Designing a nanobody against a DUF4440 domain-containing protein

Target sequence: MTDDERAIRNVVDTWLAASKTGDLDTVLGLMTDDVLFLTPGQAPFGKDAFSKMSGGIKDVHIDGTSDIQEVQVFGEIAYLRNALRIVVTMPDGKVARRSGQTLTILRKEADGKWRVVRDANLVMADNA

Starting nanobody sequence: EVQLVESGGGLVQAGGSLRLSCVASGILSPNAVMAWYRQPPGNERDWVATIEGDSTSIADSVKGRFTVSRDNAKNTLYLQMNSLEPEDTATYYCWDVTRLIWGQGTLVTVSS

Computed backbone of the complex, before any changes:
Amino acid sequence: MTDDERAIRNVVDTWLAASKTGDLDTVLGLMTDDVLFLTPGQAPFGKDAFSKMSGGIKDVHIDGTSDIQEVQVFGEIAYLRNALRIVVTMPDGKVARRSGQTLTILRKEADGKWRVVRDANLVMADNA
Amino acid sequence: EVQLVESGGGLVQAGGSLRLSCVASGILSPNAVMAWYRQPPGNERDWVATIEGDSTSIADSVKGRFTVSRDNAKNTLYLQMNSLEPEDTATYYCWDVTRLIWGQGTLVTVSS
């Protein structure tokens, strides 16, 4: 495993850990300023919209697991394919389950850190 | 592309009623977890109601006054709000929890 591949895998681990603790600043630091997220049913959205959608939702718990399927590095650009399982627990205890894969493009920025620049999220409802 | 569009908000006097609608542009799965949230001015989004199939839950603060339902033929989720109080003033959002898709919201203002 190369140093770049290890760093990219660490981005995923850091993202998941920060998300579980509500550490939005850490998550935002893992993405480029020009990041775009592609999600079914939504227009593409950027970093500012991500920040607004991630805050201000009371008593909802989102837990996820990640199983990285492949990491490919091409100089200062990489892609990552990840299998996710997401569980959303509502205040009344109802649970929405989602699973599927993401394809993520990362860029090694001038400070030497890998950041998410594009994220295509194909995670769907388990019963879809 | 799946979109959720809320409607039915407006200005109402305390004690009045409103019915909010949330129309999905795609077919809603019978097993989809759908929810209503509300955001009072300057506050976080508070949970109001959840529906999954025939199972419904209503937040304690509005229990007995609000009901949630869906009409599968119209691909529509409803929130019936009765005995409205000024504290119910908020932007009401429909949320497809299963797809993590929010509507754009509809404003409800309850005057005393």

The site combines a loop carrying the target's Gly56, Ile57 and Lys58 with two strands that present Val88, Met90, Lys94, Ala96 and Arg98. The starting nanobody meets the loop with framework residues and the strands mainly with its CDRs. Numbering is sequential along each chain, without an antibody numbering scheme. None of these binders has been made or assayed, and every structure and binding effect is computed.

Each mutant is compared with the parent sequence, meaning the best design so far. Mutations are always in the binder, and the contact partners named belong to the target.

1. What does N31S + L100K do? Binder Asn31 grazes the target's Asn127, and Leu100 packs against Arg98. Prediction: binding is far weaker, and no reliable pose emerges. Lysine beside the target's arginine could be repelled, though the two mutations are not separated.

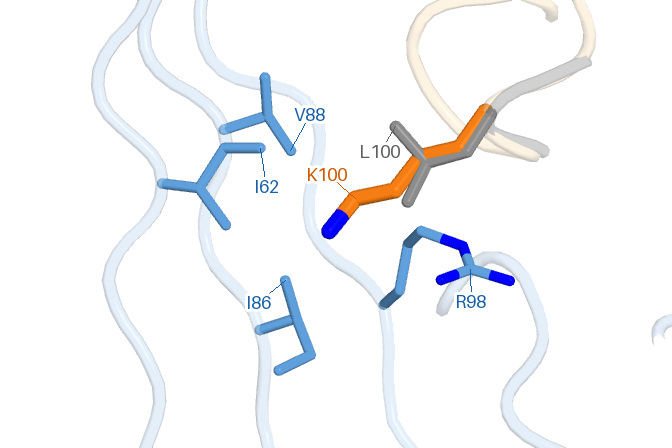
L100K laid onto the parent's pose near target Ile62, Ile86, Val88 and Arg98, with the old side chain gray, the new one orange and target residues blue. These views use one predicted model apiece and draw its polar contacts as dashes; the description keeps to bonds found in a majority of the models.

2. How does T50A + S55K + T98S + I101S fare? Binder Thr50 rests on Asp92 and Lys94, and Ser55 hydrogen-bonds to Lys94. Thr98 makes a backbone hydrogen bond to Arg98 and packs on Ala125, while Ile101 lies against Gln42. Prediction: the mutant scores far below the parent, with no dependable binding mode. Trimming three side chains while placing a positive charge near the target's Lys94 may be too much at once.

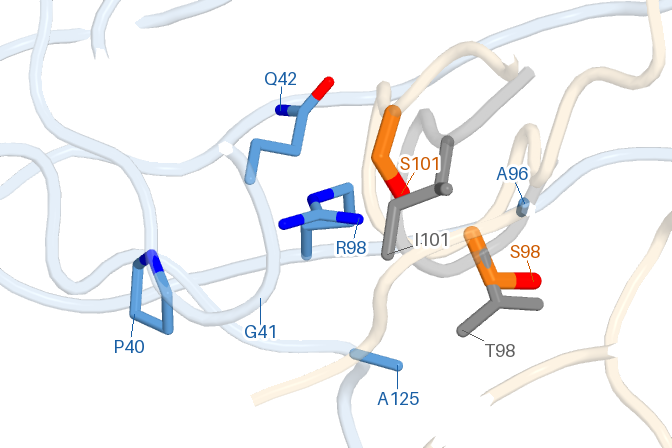
T98S and I101S near target Gly41, Gln42, Arg98 and Ala125.

3. What follows from T56V + I101V? Binder Thr56 just reaches Lys94, and Ile101 packs against Gln42. Prediction: affinity is about unchanged, and the parent stays. Both valines only brush those same partners, suggesting that close packing on the target's Gln42 contributes little.

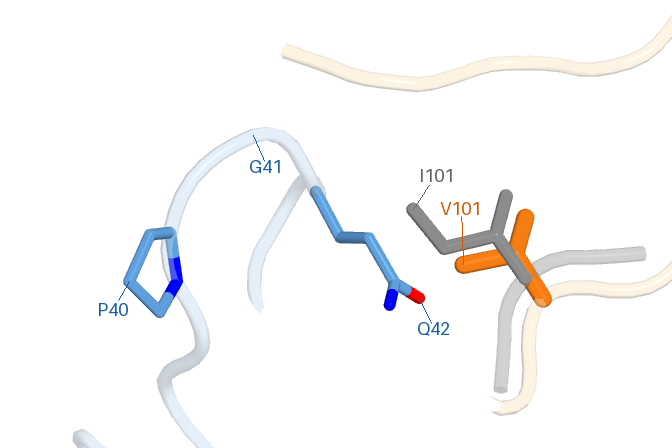
I101V beside target Pro40, Gly41 and Gln42.

4. What happens with S57G? Binder Ser57, in CDR2, hydrogen-bonds to Asp92 and Lys94 and packs on Asp92. Prediction: binding is stronger, and this mutant becomes the parent sequence. Glycine hardly touches either residue, but binder Tyr37 gains a hydrogen bond to Asp59 and Thr50 now packs on Met90, while contacts with the target's Gly56 and Lys58 rearrange. Removing the side chain may let the nanobody settle more favorably, even at the cost of hydrogen bonds.

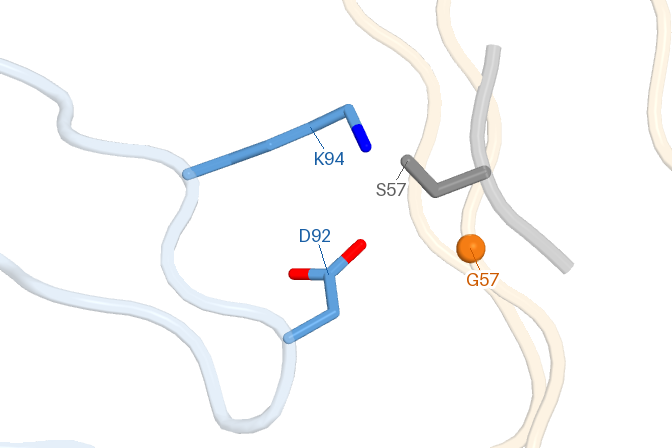
S57G beside target Asp92 and Lys94.

5. What is the effect of A35Y + I51Q? Binder Ala35 lightly touches Met90, and Ile51 grazes Lys94. Prediction: affinity falls steeply, and the complex cannot be placed with confidence. Tyrosine may be too large for the space by the target's Met90, or glutamine may disturb a position that usually helps pack the nanobody's core.

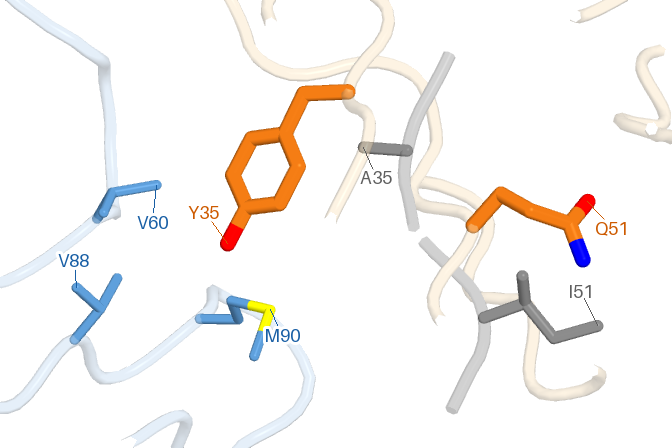
A35Y and I51Q near target Val60, Val88 and Met90.

6. How does T98S + L100M compare? In CDR3, Thr98 bonds through its backbone to Arg98 and packs on Ala125. Leu100 packs on Arg98 and has a backbone hydrogen bond to Gln42. Prediction: the mutant scores above the parent and replaces it. Ser98 keeps its backbone bond and Met100 still lies against Arg98, but the Ala125 and Gln42 contacts go. Flexible methionine may fit the arginine's long side chain better, although neither mutation can be credited alone.

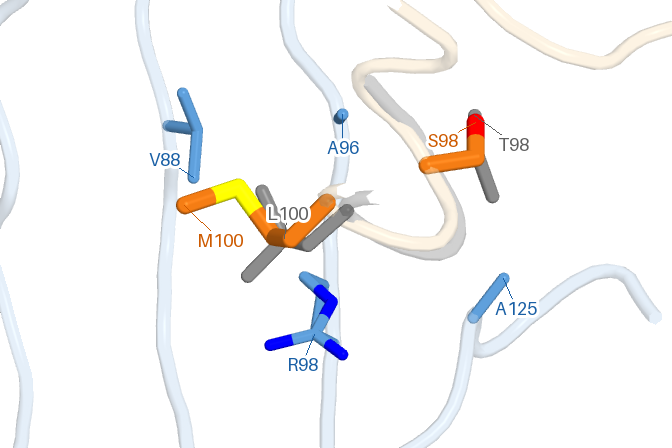
T98S and L100M near target Val88, Ala96, Arg98 and Ala125.

7. What does V33A + I101V do? Binder Val33 sits against Ala96, and Ile101 against Gln42. Prediction: binding is much weaker. Ala33 has no lasting contact, and Val101 only skims Gly41 and Gln42. Since I101V was tolerated in mutant 3, the lost hydrophobic contact at position 33 is the likelier cause.

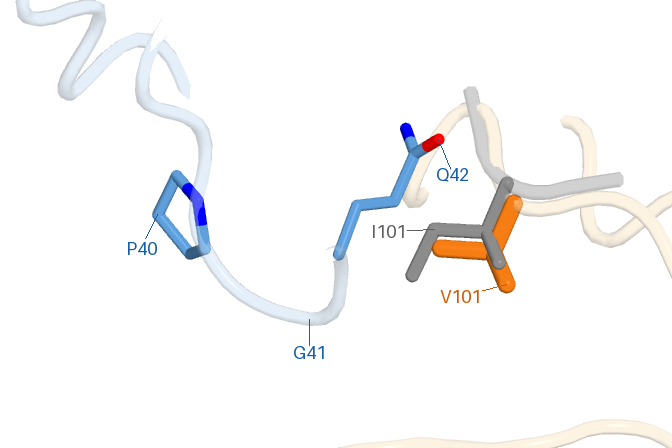
I101V near target Pro40, Gly41 and Gln42.

8. What comes of G57R + V97D? Binder Gly57 lies at the fringe of Asp92 and Lys94, while Val97 packs among Val88, Met90 and Ala96. Prediction: affinity drops sharply. Arg57 forms a salt bridge with Asp92, and Asp97 forms one with Arg98, but the pose shifts and binder Val33 loses Ala96. The new charge pairs probably cannot repay the loss of valine from a hydrophobic patch.

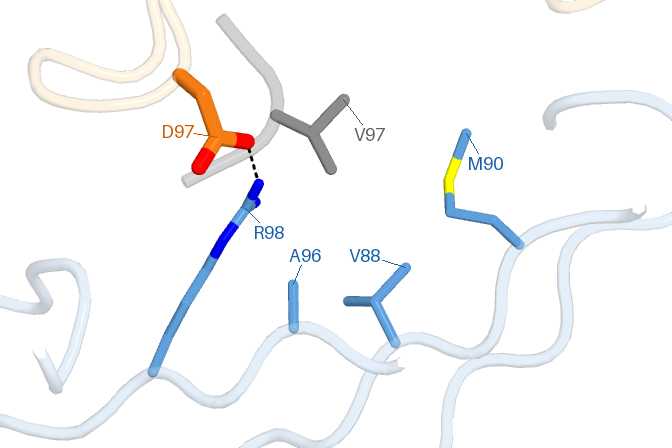
V97D near target Val88, Met90, Ala96 and Arg98.

9. How does T50N + R99D fare? Binder Thr50 packs on Met90 and Lys94, and Arg99 grazes the target's Arg98. Prediction: the mutant scores below the parent. Asn50 hydrogen-bonds to Asp92 and Lys94 but gives up Met90, and Asp99 makes only glancing contacts. Binder Glu44 also loses a salt bridge to Lys58. Trading nonpolar packing for exposed hydrogen bonds may be a poor exchange here.

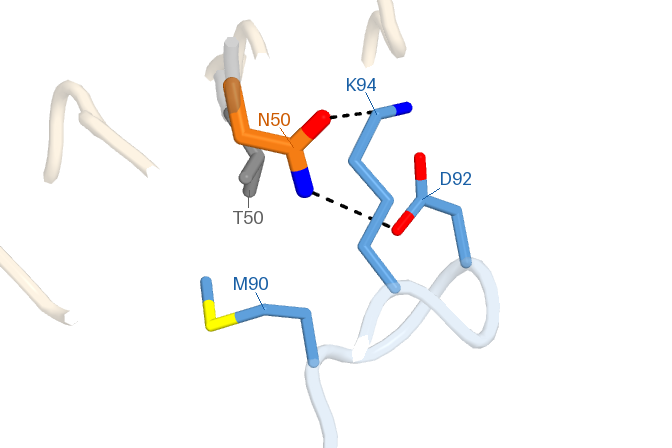
T50N beside target Met90, Asp92 and Lys94.

10. What happens with G57R + R99T? Binder Gly57 is in faint contact with Asp92 and Lys94, as Arg99 is with the target's Arg98. Prediction: binding is far weaker, with no trustworthy pose. Arg57 is shared with mutant 8, which suggests that its bulk or charge is unwelcome, though it is never tried alone.

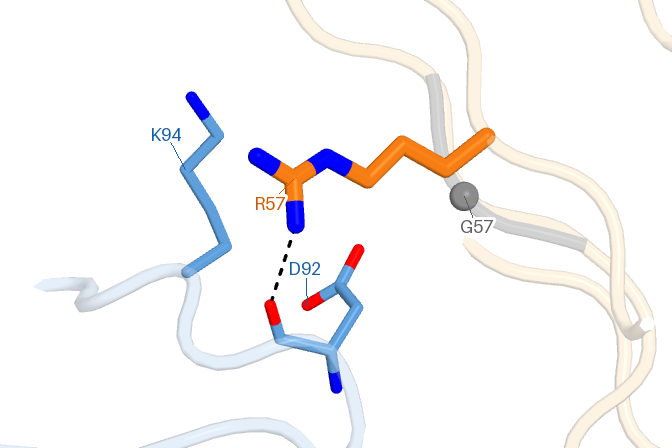
G57R beside target Asp92 and Lys94.

11. What is the effect of N31D + S55A + T56P + S98L? Binder Asn31 brushes Asn127, and Thr56 brushes Asp92 and Lys94. Ser55 hydrogen-bonds to Lys94, and the Ser98 backbone to Arg98. Prediction: affinity falls. Leu98 keeps the backbone bond and adds packing on Ala96 and Ala125, but Ala55 cannot bond to Lys94 and Asp31 has no steady partner. The lost hydrogen bond, or strain from proline in CDR2, may outweigh the added packing.

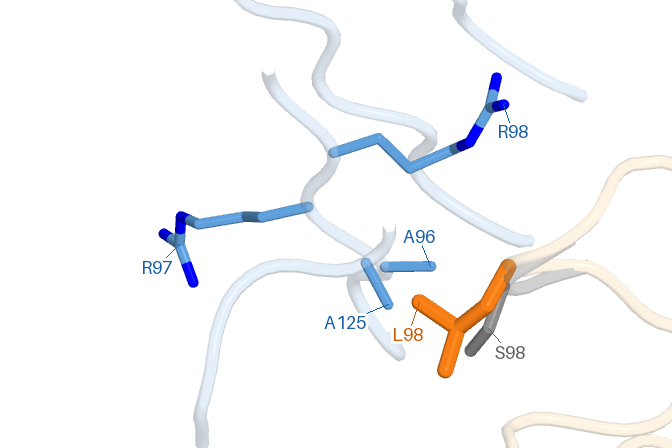
S98L near target Ala96, Arg97, Arg98 and Ala125.

12. How does S29L + N31D + V33L + R99N compare? Binder Ser29 and Asn31 graze Asn127, Val33 packs on Ala96, and Arg99 just reaches Arg98. Prediction: the mutant scores level with the parent and is not kept. Leu33 spreads across Lys94, Val95 and Ala96, Asn99 touches the target only lightly, and positions 29 and 31 lose contact. Binder Thr50 loses Lys94 and Glu44 its salt bridge to Lys58, so gains and losses may cancel.

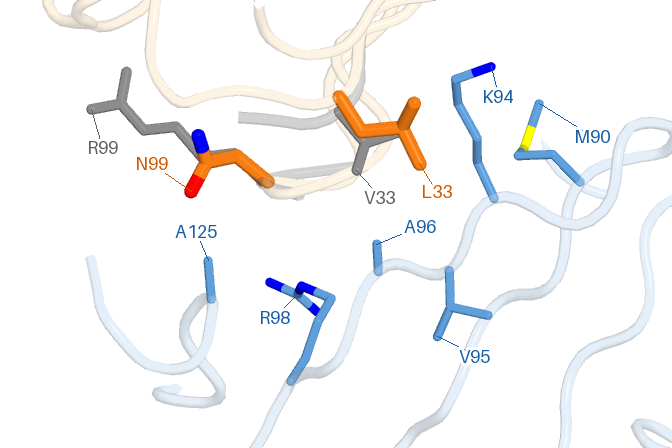
V33L and R99N near target Lys94, Val95, Ala96, Arg98 and Ala125.

13. What follows from L28S + R99N? Binder Leu28 has no regular partner, and Arg99 skims the target's Arg98. Prediction: affinity rises, making this the new parent sequence. Ser28 remains out of contact, and Asn99 brushes Arg98 and Ala125. The contacts do not explain the gain. Relief of charge repulsion might contribute, but other mutants that removed Arg99 did not improve.

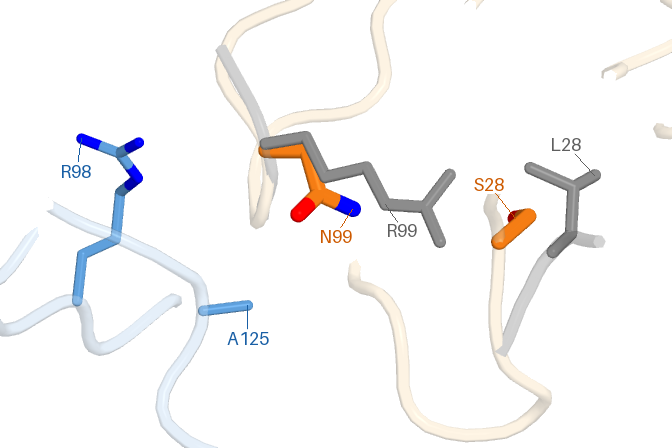
R99N and L28S, with target Arg98 and Ala125.

14. What does A35T + S55A + G57S + S98G do? Binder Ala35 grazes Met90, and Gly57 grazes Asp92 and Lys94. Ser55 hydrogen-bonds to Lys94, and the Ser98 backbone to Arg98. Prediction: the mutant scores far below the parent. Thr35 packs on Met90, Ser57 bonds to Asp92 and Gly98 retains the backbone bond, while Ala55 loses its bond to Lys94. That loss and the reversal of S57G are both plausible causes.

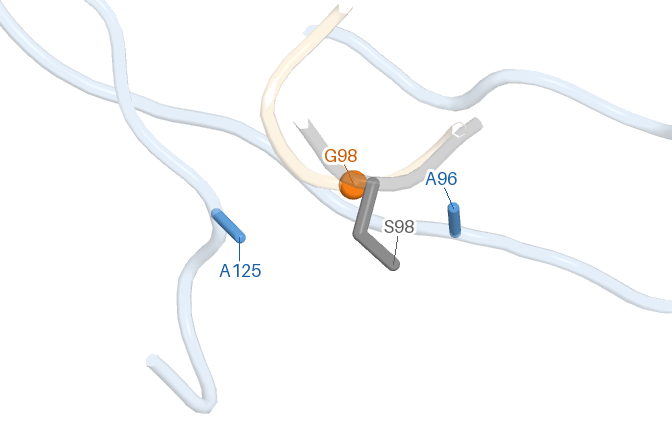
S98G near target Ala96 and Ala125.

15. What happens with P30R? Binder Pro30, in CDR1, makes no consistent contact with the target. Prediction: binding is essentially the same, so the parent stays. Arg30 finds no partner either, which probably explains why so different a side chain is tolerated.

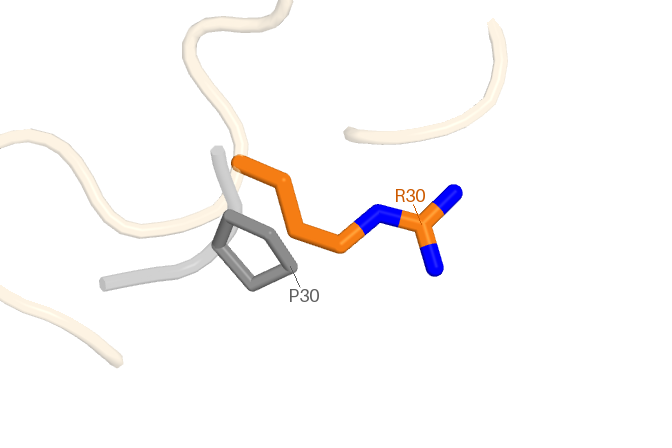
P30R, with no target residue close enough to be drawn.

16. How does A32N + V33L + M34L + I58Y fare? Of these binder residues, only Val33 has a steady contact, with Ala96. Prediction: affinity holds about even, and the mutant is not adopted. Leu33 covers Met90, Lys94, Val95 and Ala96, while the other three stay off the target. Binder Thr50 again loses Lys94, so broader contact at position 33 does not seem sufficient for a gain.

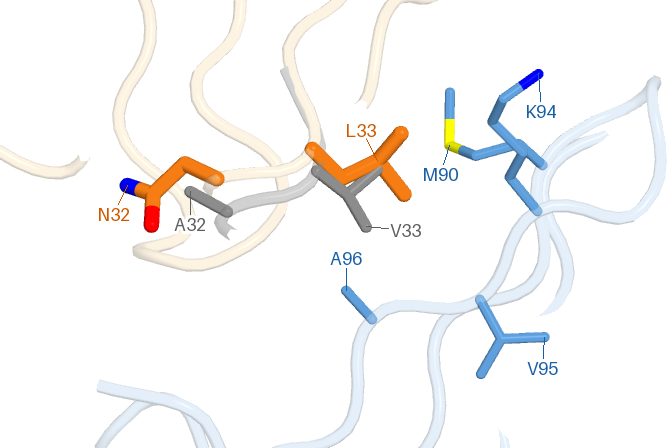
V33L and A32N, with target Met90, Lys94, Val95 and Ala96.

17. What comes of S29L + P30R + A32D + V33L? Binder Ser29, Pro30 and Ala32 have no lasting partners, and Val33 rests on Ala96. Prediction: binding is stronger, and all four mutations pass into the parent sequence. Only Leu33 holds the target, along Lys94, Val95 and Ala96. Binder Thr50 loses Lys94, but Tyr37 gains Val60 and Arg45 adds hydrogen bonds to the backbone of Lys52 and Gly56. As V33L appears in two neutral mutants and P30R alone is neutral, the benefit may depend on the combination reshaping CDR1.

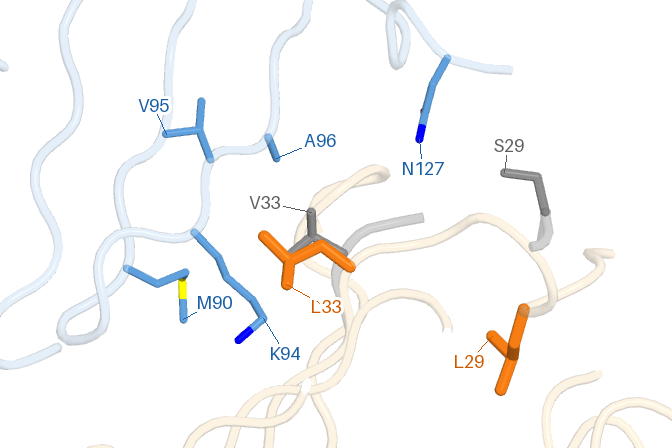
V33L and S29L, with target Met90, Lys94, Val95, Ala96 and Asn127.

18. What is the effect of L33R + G57D + V97A + M100L? Binder Leu33 lies along Lys94, Val95 and Ala96, and Gly57 skims Asp92 and Lys94. Val97 packs on Val88, Met90 and Ala96, and Met100 on Arg98. Prediction: affinity falls a long way, and no convincing pose is found. Likely contributors are thinner hydrophobic packing and like charges, with Arg33 near the target's Lys94 and Asp57 near its Asp92.

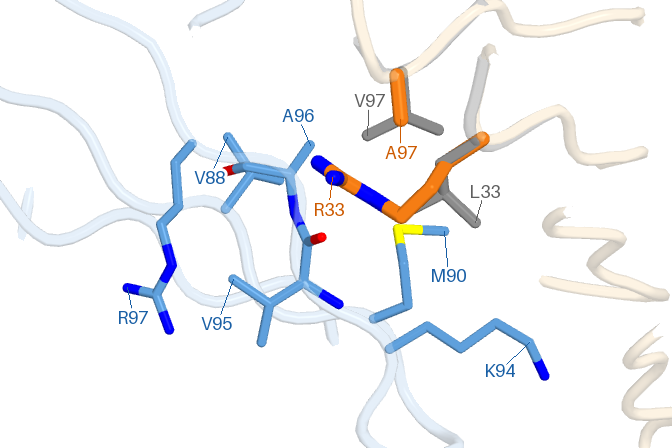
L33R and V97A laid onto the parent's pose near target Val88, Met90, Lys94, Val95 and Ala96.

19. How does N31D + S98T compare? Binder Asn31 now has no steady contact, and Ser98 bonds through its backbone to Arg98. Prediction: the mutant scores below the parent. Asp31 stays off the target and Thr98 keeps the bond, but binder Leu33 loses Ala96. Threonine's extra methyl group may disturb the neighboring packing, though an effect of Asp31 cannot be excluded.

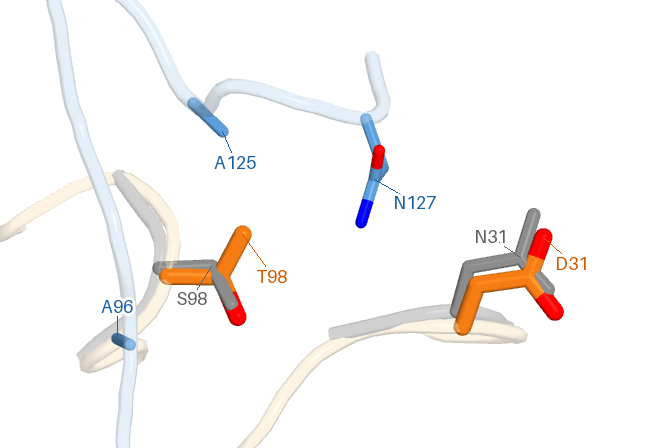
S98T and N31D near target Ala96, Ala125 and Asn127.

The best design overall is mutant 17, carrying L28S + S29L + P30R + A32D + V33L + S57G + T98S + R99N + L100M. Its predicted binding is far stronger than the starting nanobody's, and its interface is modelled with confidence.

Final sequence: EVQLVESGGGLVQAGGSLRLSCVASGISLRNDLMAWYRQPPGNERDWVATIEGDSTGIADSVKGRFTVSRDNAKNTLYLQMNSLEPEDTATYYCWDVSNMIWGQGTLVTVSS

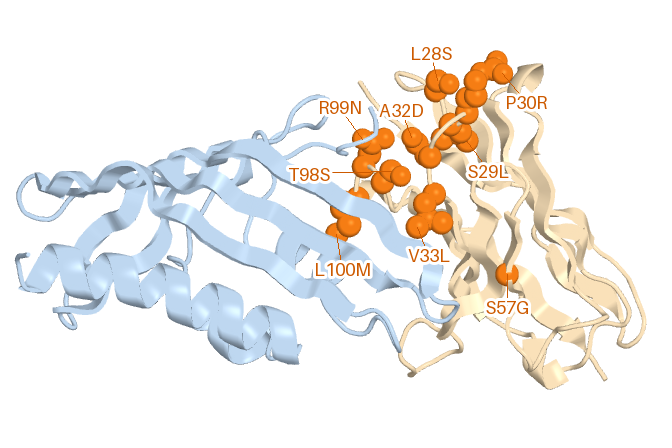
The final complex, with the target pale blue, the binder pale orange and side chains that differ from the start as orange spheres.

The predictions favor a binder that covers the target's Val60, Val88, Met90 and Ala96 with hydrophobic side chains, here Leu33, Tyr37, Trp95 and Val97. Framework residues, never mutated in this series, hold the adjoining loop: binder Tyr37 and Trp102 pack on Ile57, Arg45 bonds to the target's backbone, and Asp46 pairs with Lys58. Binder Trp47 rests on Pro91 and Asp92.

Near the target's Asp92 and Lys94, the models favor small binder residues: threonine at 50, a hydrogen-bonding serine at 55 and glycine at 57. At the target's Arg98, they favor a backbone hydrogen bond from binder Ser98, with Met100 packed alongside.

The mutations to avoid, judging mostly from combined mutants, are those that shrink or charge binder positions 33 and 97, add bulk at 35, restore a side chain at 57, or put lysine at 55 or 100. Extra hydrogen bonds and salt bridges do not reliably raise predicted affinity, especially when they displace hydrophobic packing.